# Varying a minibinder against the cation-independent mannose-6-phosphate receptor

The target was the fibronectin type-II domain of the human cation-independent mannose-6-phosphate receptor. The binding site was built mostly from loops, with a hydrophobic patch and several acidic side chains.

Target sequence: DGCTLTDEQLLYSFNLSSLSTSTFKVTRDSRTYSVGVCTFAVGPEQGGCKDGGVCLLSGTKGASFGRLQSMKLDYRHQDEAVVLSYVNGDRCPPETDDGVPCVFPFIFNGKSYEECIIESRAKLWCSTTADYDRDHEWGFCRHSNSYRTSSIIFKCDEDEDIGRPQVFSEVRGCDVTFEWKTKVVCPP

Starting binder, 93 residues: SEAFRRRRAFLLQIIRDLGQGHQRRMSELRRKLARAQRRLRSAGSGRAAALRARIRQLRERLARNPAWYRMLTGNVRQQLRELARAEARSGDN

Predicted complex (target, then binder):
């Protein structure tokens, strides 16, 4: 019920509820994420990101980087940061047998694919770039047993109004961290 | 007694973190204020009102931050006092 964190040592509450009334899109290297703060990142009409607090968007599909129901708020005293995290998203993307991450979507013979395919091969395979037709980089798929996660690190910046998330790090399509400078977590 | 020492060290570290954060914020605000004041001295009339408003805003932040810092450290210090009382009741001192 609250998009509110009370730190037990500071006896101080951070209320992020004003950020929960809309979603925020952010793009890094042609990947677009929709970010929800204590709310779903996408509406019911967006496929592929069921219950996600953070979604990677791909056309009408998406990948969940953590369920809203898993939401956790923490305060890091050393960094003076409020951290919102989501876990239990979609299964992490497969890698090739050589340990190189698959890239989705990828173009093969002029068509876009969102998963490993068997076309023209004896086993499931994926492109390791967004455009197989251009780059011809590929490998056979290995299944992942890990699930996607995300974090949003909020830092006070009194020169911002609500601010916006920026991608801080991405790990193998499996974890994404945003940094968000905002007045909302500043002292009153 | 080891539990008390660990809790005390934890609370003291939070106080140190608050102090470091406060120093960083005050230093940044002072730099921003100095910059705005320099820009005002060379500004044409079109920018002067905005720079004066910025300077007022920065001065307000500088005035309010110490009180916030004192409030938070005070809350942590109260917990240290409560911890000391609990330690005394347990017979560790």
């Amino acid at each position: 019920d609250g998009c509110t964190l009370t730190d037990e040592q500071l006896l101080y509450s951070f209320n992020l509820s004003s950020l929960s009334t809309s979603t925020f899109k952010v793009t890094r290297d042609s990947r677009t994420y929709s970010v929800g703060v204590c709310t779903f990142a996408v509406g019911p009409e967006q496929g592929g990101c069921k219950d996600g607090g953070v979604c990677l968007l791909s056309g009408t599909k998406g990948a969940s980087f953590g369920r809203l129901q898993s939401m956790k708020l923490d305060y890091r005293h050393q960094d003076e940061a409020v951290v919102l995290s989501y876990v239990n998203g979609d299964r992490c993307p497969p890698e090739t047998d050589d340990g190189v991450p698959c890239v989705f979507p990828f173009i093969f013979n002029g068509k876009s694919y969102e998963e490993c395919i068997i076309e023209s091969r004896a086993k499931l395979w994926c492109s390791t770039t967004a455009d197989y037709d251009r780059d011809h980089e590929w490998g056979f798929c290995r299944h992942s047993n890990s699930y996607r996660t995300s974090s949003i690190i909020f830092k006070c910046d009194e020169d911002e109004d609500i601010g916006r998330p920026q991608v801080f790090s991405e790990v193998r399509g499996c974890d994404v961290t945003f940094e968000w400078k905002t007045k909302v977590v500043c002292p009153p | 007694s080891e539990a008390f020492r660990r809790r005390r060290a934890f609370l003291l570290q939070i106080i140190r973190d608050l102090g470091q954060g406060h120093q960083r914020r005050m230093s940044e605000l002072r730099r921003k204020l100095a910059r705005a004041q320099r820009r005002l001295r060379s500004a044409g009339s079109g920018r002067a009102a905005a720079l004066r408003a910025r300077i007022r805003q920065l001065r307000e932040r500088l005035a309010r931050n110490p009180a916030w810092y004192r409030m938070l450290t005070g809350n942590v210090r109260q917990q240290l006092r409560e911890l000391a009382r609990a330690e005394a009741r347990s017979g560790d001192n």

The binder's first helix laid Phe10, Ile14 and Leu18 against a surface formed by target Gln9, Leu10 and His77. Its second helix met the same region through Leu72, Asn75 and Gln79, while basic side chains paired with target Glu80, Glu158 and Asp159.

Each trial made replacements in the baseline, the best binder up to that point. Nothing was tested at the bench: all structures and outcomes are a model's predictions.

## Trial 1: His17 and Trp18

Changing aspartate 17 to histidine and leucine 18 to tryptophan was predicted to be strongly deleterious. On the first helix, His17 traded target Gln78 for Leu10 and Tyr75, while Trp18 reached beyond target Leu10 to Tyr12. The binder shifted, separating its Arg25 from target Glu80 and its Leu72 from target Leu10. The added bulk may not have fitted the original pose.

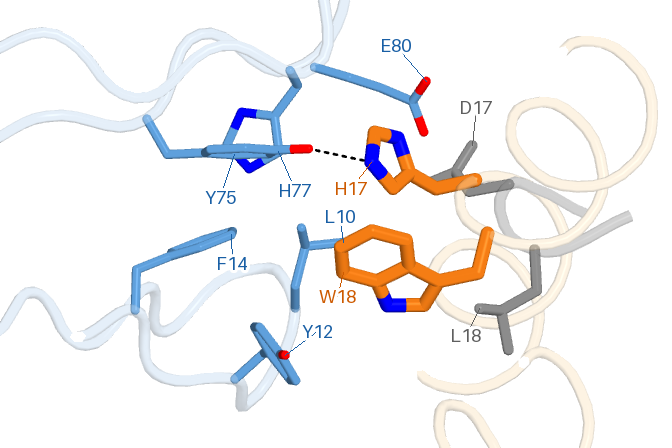
Aspartate 17 to histidine and leucine 18 to tryptophan near target Leu10, Tyr12, Tyr75 and His77, with the old binder overlaid on the new pose (old side chains gray, new orange, target blue). Each close-up shows one of several predicted models, with close polar atoms joined by dashes; the text follows the consensus of the predictions, so the two can differ.

## Trial 2: Tyr7 and Met61

Arginine 7 to tyrosine, with arginine 61 to methionine, was predicted to be deleterious. Tyr7 turned a glancing contact with target Gln9 into a hydrogen bond. On the second helix, Met61 still touched target Glu158 but lost arginine's backbone hydrogen bond there and its salt bridges to Glu158 and Asp159. Neither replacement was tested alone.

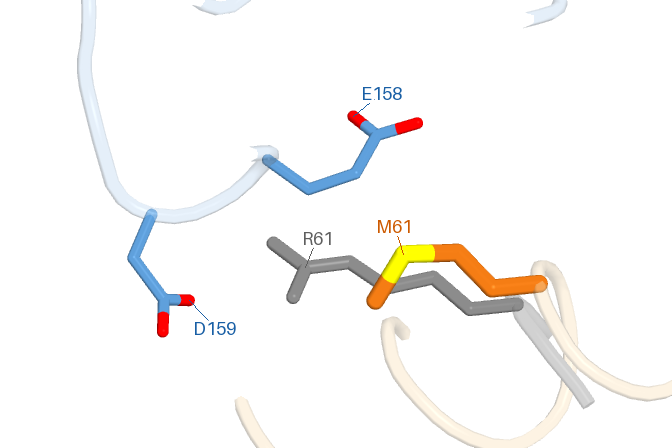
Arginine 61 to methionine beside target Glu158 and Asp159.

## Trial 3: Thr42

Changing serine 42 to threonine was predicted to be neutral. This first-helix position had no stable contact with the target, with or without the extra methyl group.

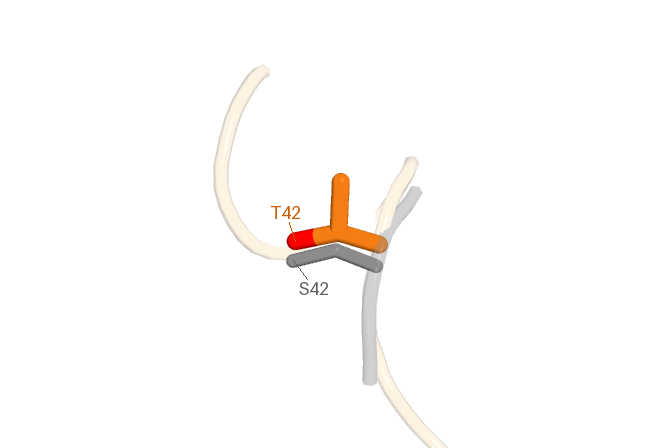
Serine 42 to threonine, with no target residue nearby.

## Trial 4: Tyr7 and Ser75

The prediction for arginine 7 to tyrosine plus asparagine 75 to serine was neutral. Tyr7 only grazed target Gln9, as arginine had. Ser75 preserved asparagine's hydrogen bond to the target's Leu10 backbone and its packing against Leu10 and Leu11, suggesting that a smaller polar group could do the same job.

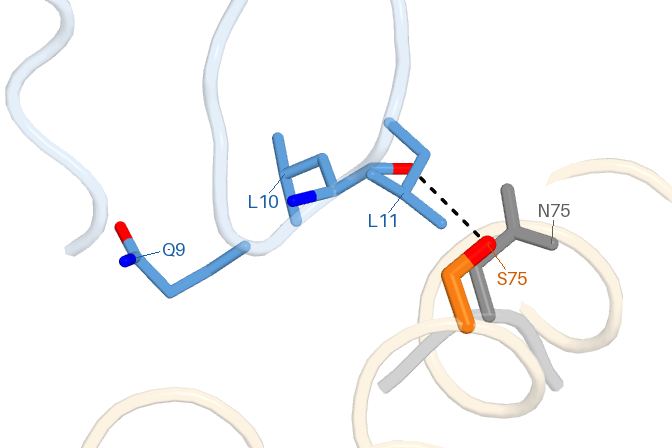
Asparagine 75 to serine beside target Gln9, Leu10 and Leu11.

## Trial 5: Thr42 and His79

Together, serine 42 to threonine and glutamine 79 to histidine were predicted to be slightly beneficial, and both entered the baseline. Like glutamine, His79 rested on target Gln9 and hydrogen-bonded to the backbone of Glu8 and Gln9. Binder Arg7 also gained a hydrogen bond to target Gln9. Thr42 remained off the interface and had been neutral alone, making His79 the likelier contributor.

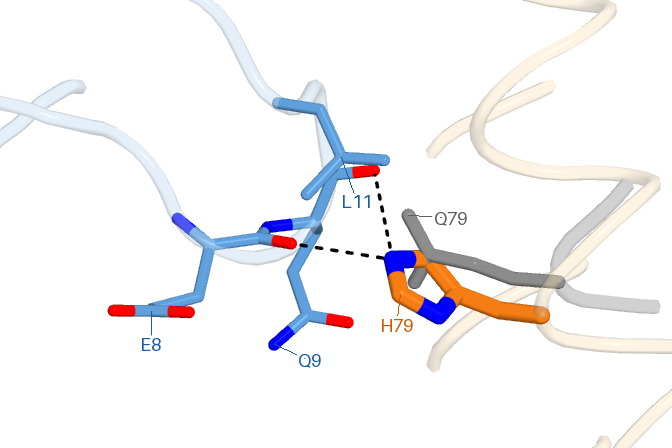
Glutamine 79 to histidine beside target Glu8, Gln9 and Leu11.

## Trial 6: His32 and Gln61

Changing lysine 32 to histidine and arginine 61 to glutamine was predicted to be deleterious. His32 lost the salt bridge to target Asp159. Gln61 stayed against target Glu158 but gave up that salt bridge and a hydrogen bond to the target's Pro187 backbone. Although the first helix gained contacts with target His77 and Gln78, binder Arg25 parted from target Glu80. Losing so much charge pairing plausibly hurt on this acidic surface.

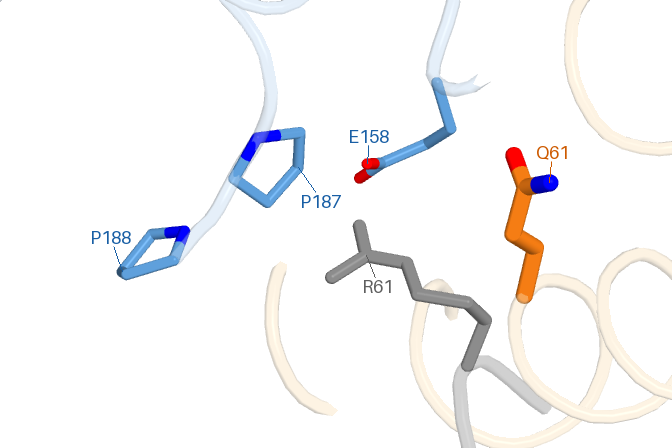
Arginine 61 to glutamine near target Glu158, Pro187 and Pro188.

## Trial 7: Gly45 and Asn61

Serine 45 to glycine, paired with arginine 61 to asparagine, was predicted to be neutral. Position 45 lay off the interface. Asn61 touched target Glu158 without arginine's polar bonds, but other binder residues may have compensated: Lys32 paired with target Asp157, and Arg64 engaged target Pro187 and Pro188.

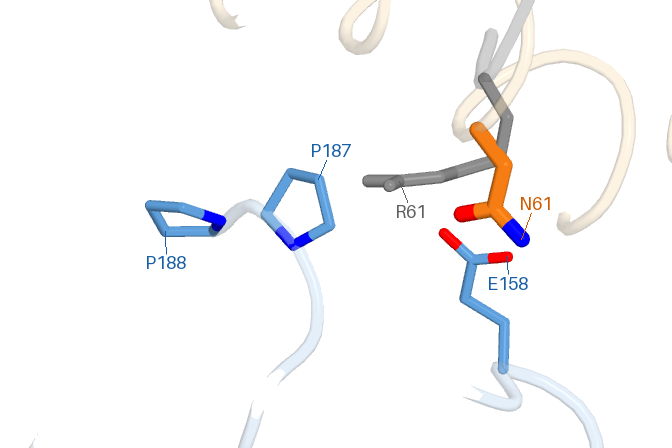
Arginine 61 to asparagine near target Glu158, Pro187 and Pro188.

## Trial 8: Glu12 and Asn61

Combining leucine 12 to glutamate with arginine 61 to asparagine gave a neutral prediction. Binder position 12 made no lasting contact either way, and Asn61 again kept only the packing against target Glu158. Target Asp157 gained a salt bridge with binder Lys32 but also lay near binder Glu28, so attraction and repulsion may have offset each other.

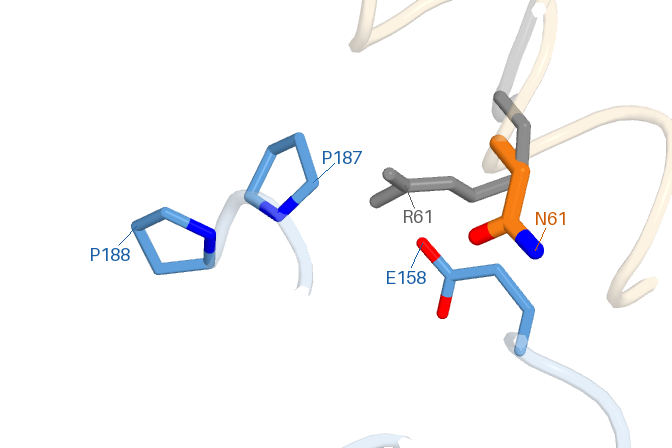
Arginine 61 to asparagine, shown with target Glu158, Pro187 and Pro188.

## Trial 9: Ile61 and Phe68

Arginine 61 to isoleucine and tryptophan 68 to phenylalanine were jointly predicted to be neutral. Ile61 kept only the packing against target Glu158, and the smaller ring at 68 still met target Tyr12, Pro187 and Pro188. Binder Lys32 gained a salt bridge to target Asp157, while binder Arg7 and Met71 lost their contacts with target Gln9 and Tyr12, respectively.

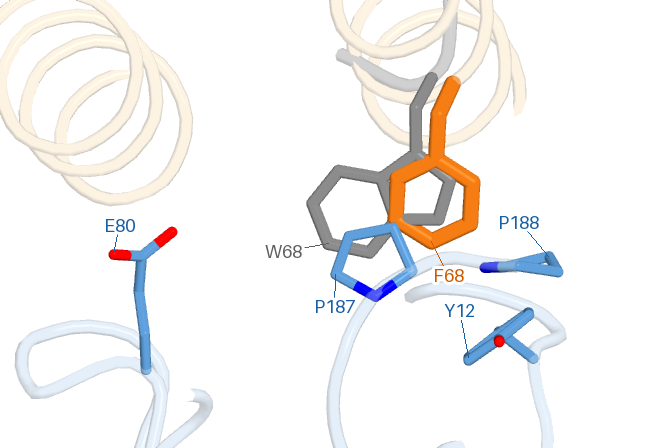
Tryptophan 68 to phenylalanine among target Tyr12, Glu80, Pro187 and Pro188.

## Trial 10: Ile64 and Leu75

Changing arginine 64 to isoleucine and asparagine 75 to leucine was predicted to be strongly deleterious, and the binder could not be placed reliably. The original side chains had hydrogen-bonded to the target backbone at Pro188 and Leu10, respectively. Hydrocarbon side chains cannot supply those bonds, which may explain the loss.

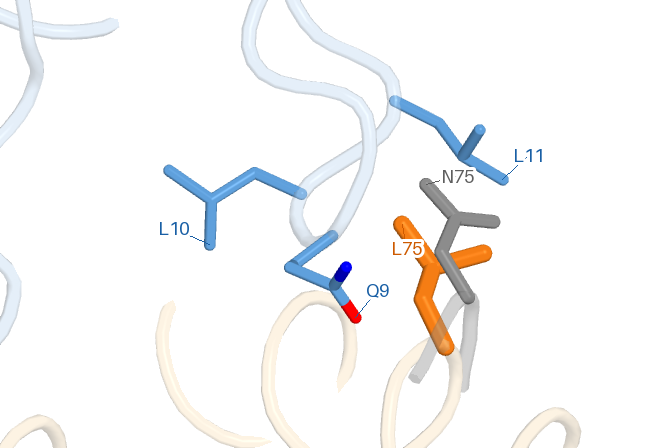
Asparagine 75 to leucine near target Gln9, Leu10 and Leu11.

## Trial 11: Arg32 and Ser76

For lysine 32 to arginine with valine 76 to serine, the prediction was strongly deleterious, with no dependable pose. Lys32 had paired with target Asp159, and Val76 had only brushed target Gln9 and Leu10. Since arginine retains the charge, these contacts do not explain so large an effect.

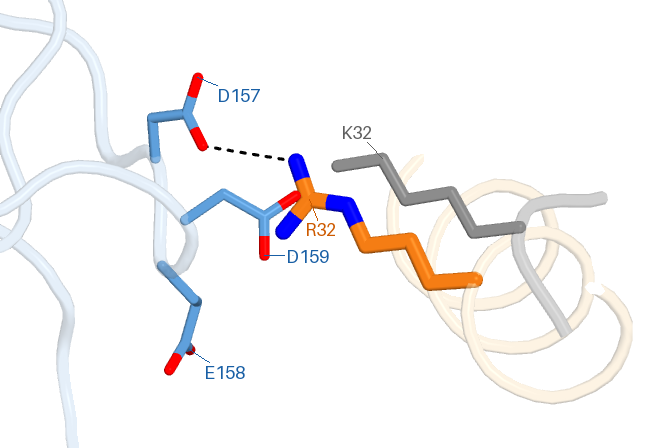
Lysine 32 to arginine near target Asp157, Glu158 and Asp159.

## Trial 12: Ile61

On its own, arginine 61 to isoleucine was predicted to be beneficial, and it joined the baseline. Ile61 lay against target Glu158, giving up the salt bridge and the hydrogen bond to target Pro187. Meanwhile, binder Lys32 paired with target Asp157, and binder Arg64 settled against target Pro188.

Isoleucine's branched shape may suit the nonpolar stem of the glutamate. The comparison with trial 9 also suggests that Phe68 had cancelled this benefit.

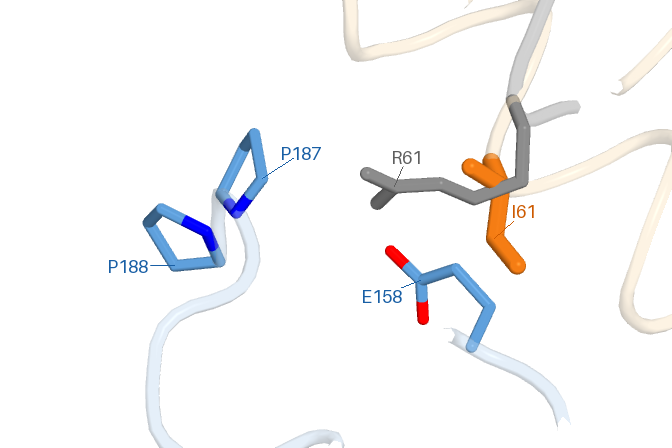
Arginine 61 to isoleucine near target Glu158, Pro187 and Pro188.

## Trial 13: Arg21 and Leu71

Glycine 21 to arginine plus methionine 71 to leucine was predicted to be strongly deleterious, leaving the pose uncertain. Gly21 had lightly touched target Glu80, and Met71 had rested on target Tyr12. Crowding at 21 or a poorer fit at 71 could have been responsible.

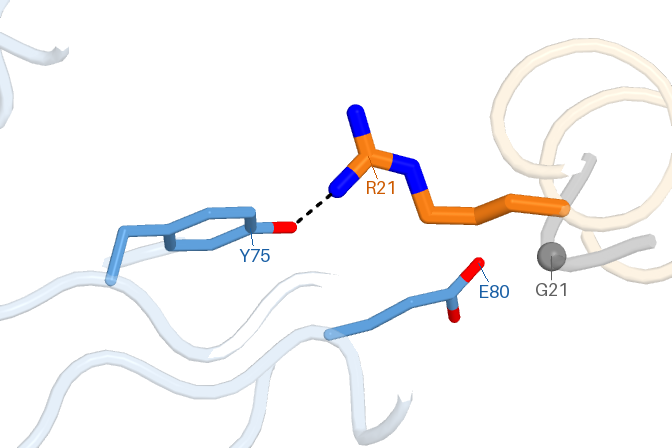
Glycine 21 to arginine near target Tyr75 and Glu80.

## Trial 14: Glu12 and Asp65

Changing leucine 12 to glutamate and asparagine 65 to aspartate was predicted to be deleterious, though with some doubt. Position 12 stayed off the interface, and 65 still skimmed target Pro187. Binder Arg64 gained a salt bridge to target Glu158, but binder Lys32 and Arg25 lost contact with target Asp157 and Pro187, respectively. Extra negative charge may have suited this acidic site poorly.

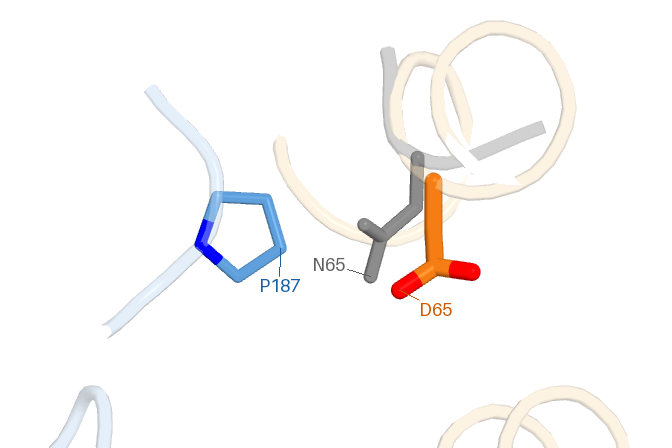
Asparagine 65 to aspartate beside target Pro187.

## Trial 15: Ser21

The single replacement of glycine 21 to serine was predicted to be neutral. Ser21 made fuller contact with target Glu80, and binder Arg25 reached target Cys156. There was apparently room for a small side chain, though the added contact brought no clear advantage.

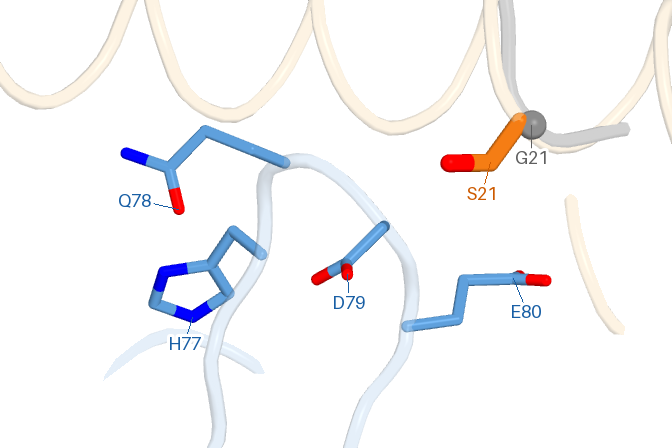
Glycine 21 to serine near target His77, Gln78, Asp79 and Glu80.

## Trial 16: Asn14

Changing isoleucine 14 to asparagine was predicted to be strongly deleterious, and no reliable complex emerged. Ile14 had nestled against target Gln9 and His77. Because asparagine is similar in size but polar, this isolated change suggests that hydrophobic packing here anchored the first helix.

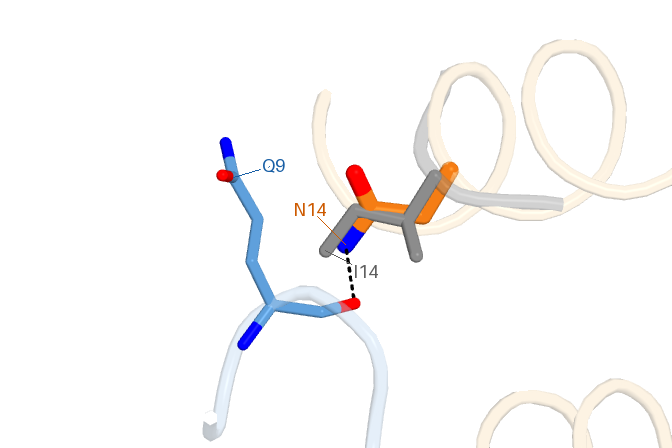
Isoleucine 14 to asparagine near target Gln9, with the old binder overlaid on the new pose.

## Trial 17: Tyr17 and Gln49

Aspartate 17 to tyrosine, together with alanine 49 to glutamine, was predicted to be beneficial, and both were carried forward. Tyr17 leaned on target His77 and Gln78, as aspartate had, while position 49 on the second helix stayed clear of the target. The contacts offered no evident reason for the gain.

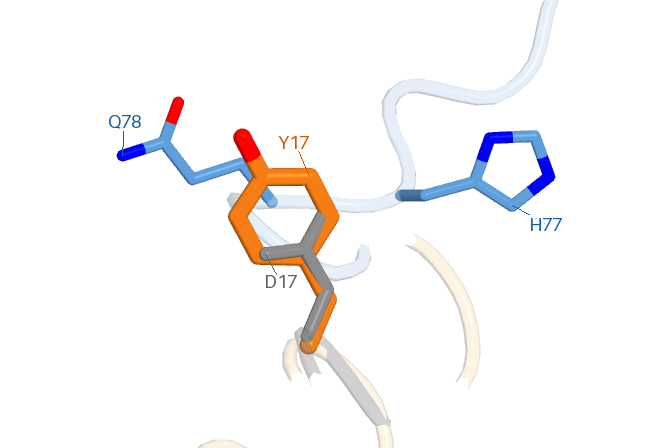
Aspartate 17 to tyrosine beside target His77 and Gln78.

## Trial 18: Asp17

Reverting tyrosine 17 to aspartate was predicted to be neutral, so the baseline kept tyrosine. Asp17 still met target His77 and Gln78. Binder Trp68 gained contact with target Pro188, and binder His79 lost contact with target Leu11. The preceding gain therefore could not be assigned to tyrosine alone, and Gln49 may have contributed indirectly.

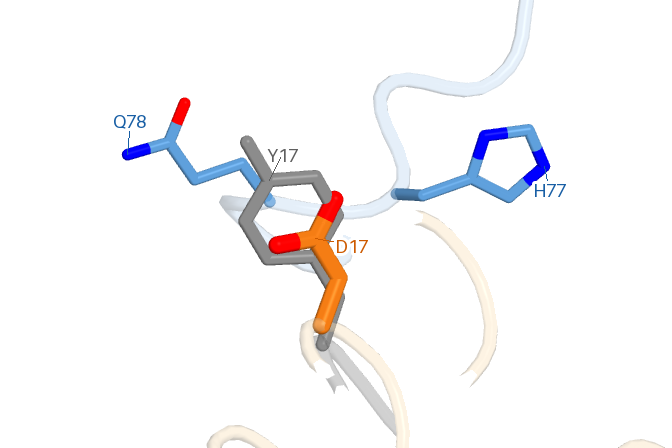
Tyrosine 17 to aspartate beside target His77 and Gln78.

## Trial 19: Gln72 and Val75

Changing leucine 72 to glutamine and asparagine 75 to valine was predicted to be strongly deleterious, with no trustworthy pose. Leu72 had covered target Leu10 and Tyr12, and Asn75 had bonded to the target's Leu10 backbone. The pair made a hydrophobic contact polar and removed a hydrogen-bonding group, and either could have mattered.

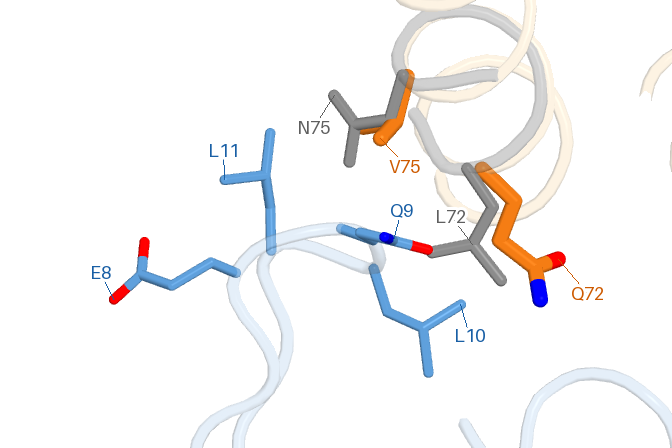
Leucine 72 to glutamine and asparagine 75 to valine near target Glu8, Gln9, Leu10 and Leu11, with the old binder overlaid on the new pose.

## The best design and what the target favors

The best design came from trial 17 and was predicted to be far better than the start. It carried Tyr17, Thr42, Gln49, Ile61 and His79, and its interface was modelled with confidence.

Final sequence: SEAFRRRRAFLLQIIRYLGQGHQRRMSELRRKLARAQRRLRTAGSGRAQALRARIRQLREILARNPAWYRMLTGNVRQHLRELARAEARSGDN

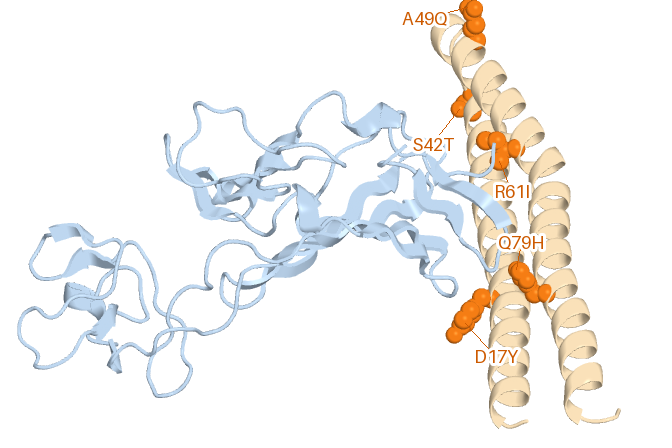
The final complex, with the target pale blue, the binder pale orange and side chains that differ from the start as orange spheres.

The predictions favor hydrophobic cover around target Gln9, Leu10, Tyr12 and His77. The evidence is clearest for binder Ile14, with Phe10, Leu18, Trp68, Met71 and Leu72 completing that surface. Beside it, the target backbone from Glu8 to Leu10 calls for hydrogen-bonding partners: asparagine or serine at binder position 75, and histidine or glutamine at 79.

For the acidic side of the site, the predictions favor keeping binder Arg25 opposite target Glu80, and binder Lys32 and Arg54 by the target's Asp157 to Asp159 loop. Not every acid needs a salt bridge, since isoleucine was preferred to arginine at binder position 61.

In the binder, they argue against a polar residue at 14. More tentatively, because these replacements came in pairs, they discourage bulk at 18 or 21, polar residues at 72 or 76, hydrophobic residues at 64 or 75, and added negative charge near the acidic loop.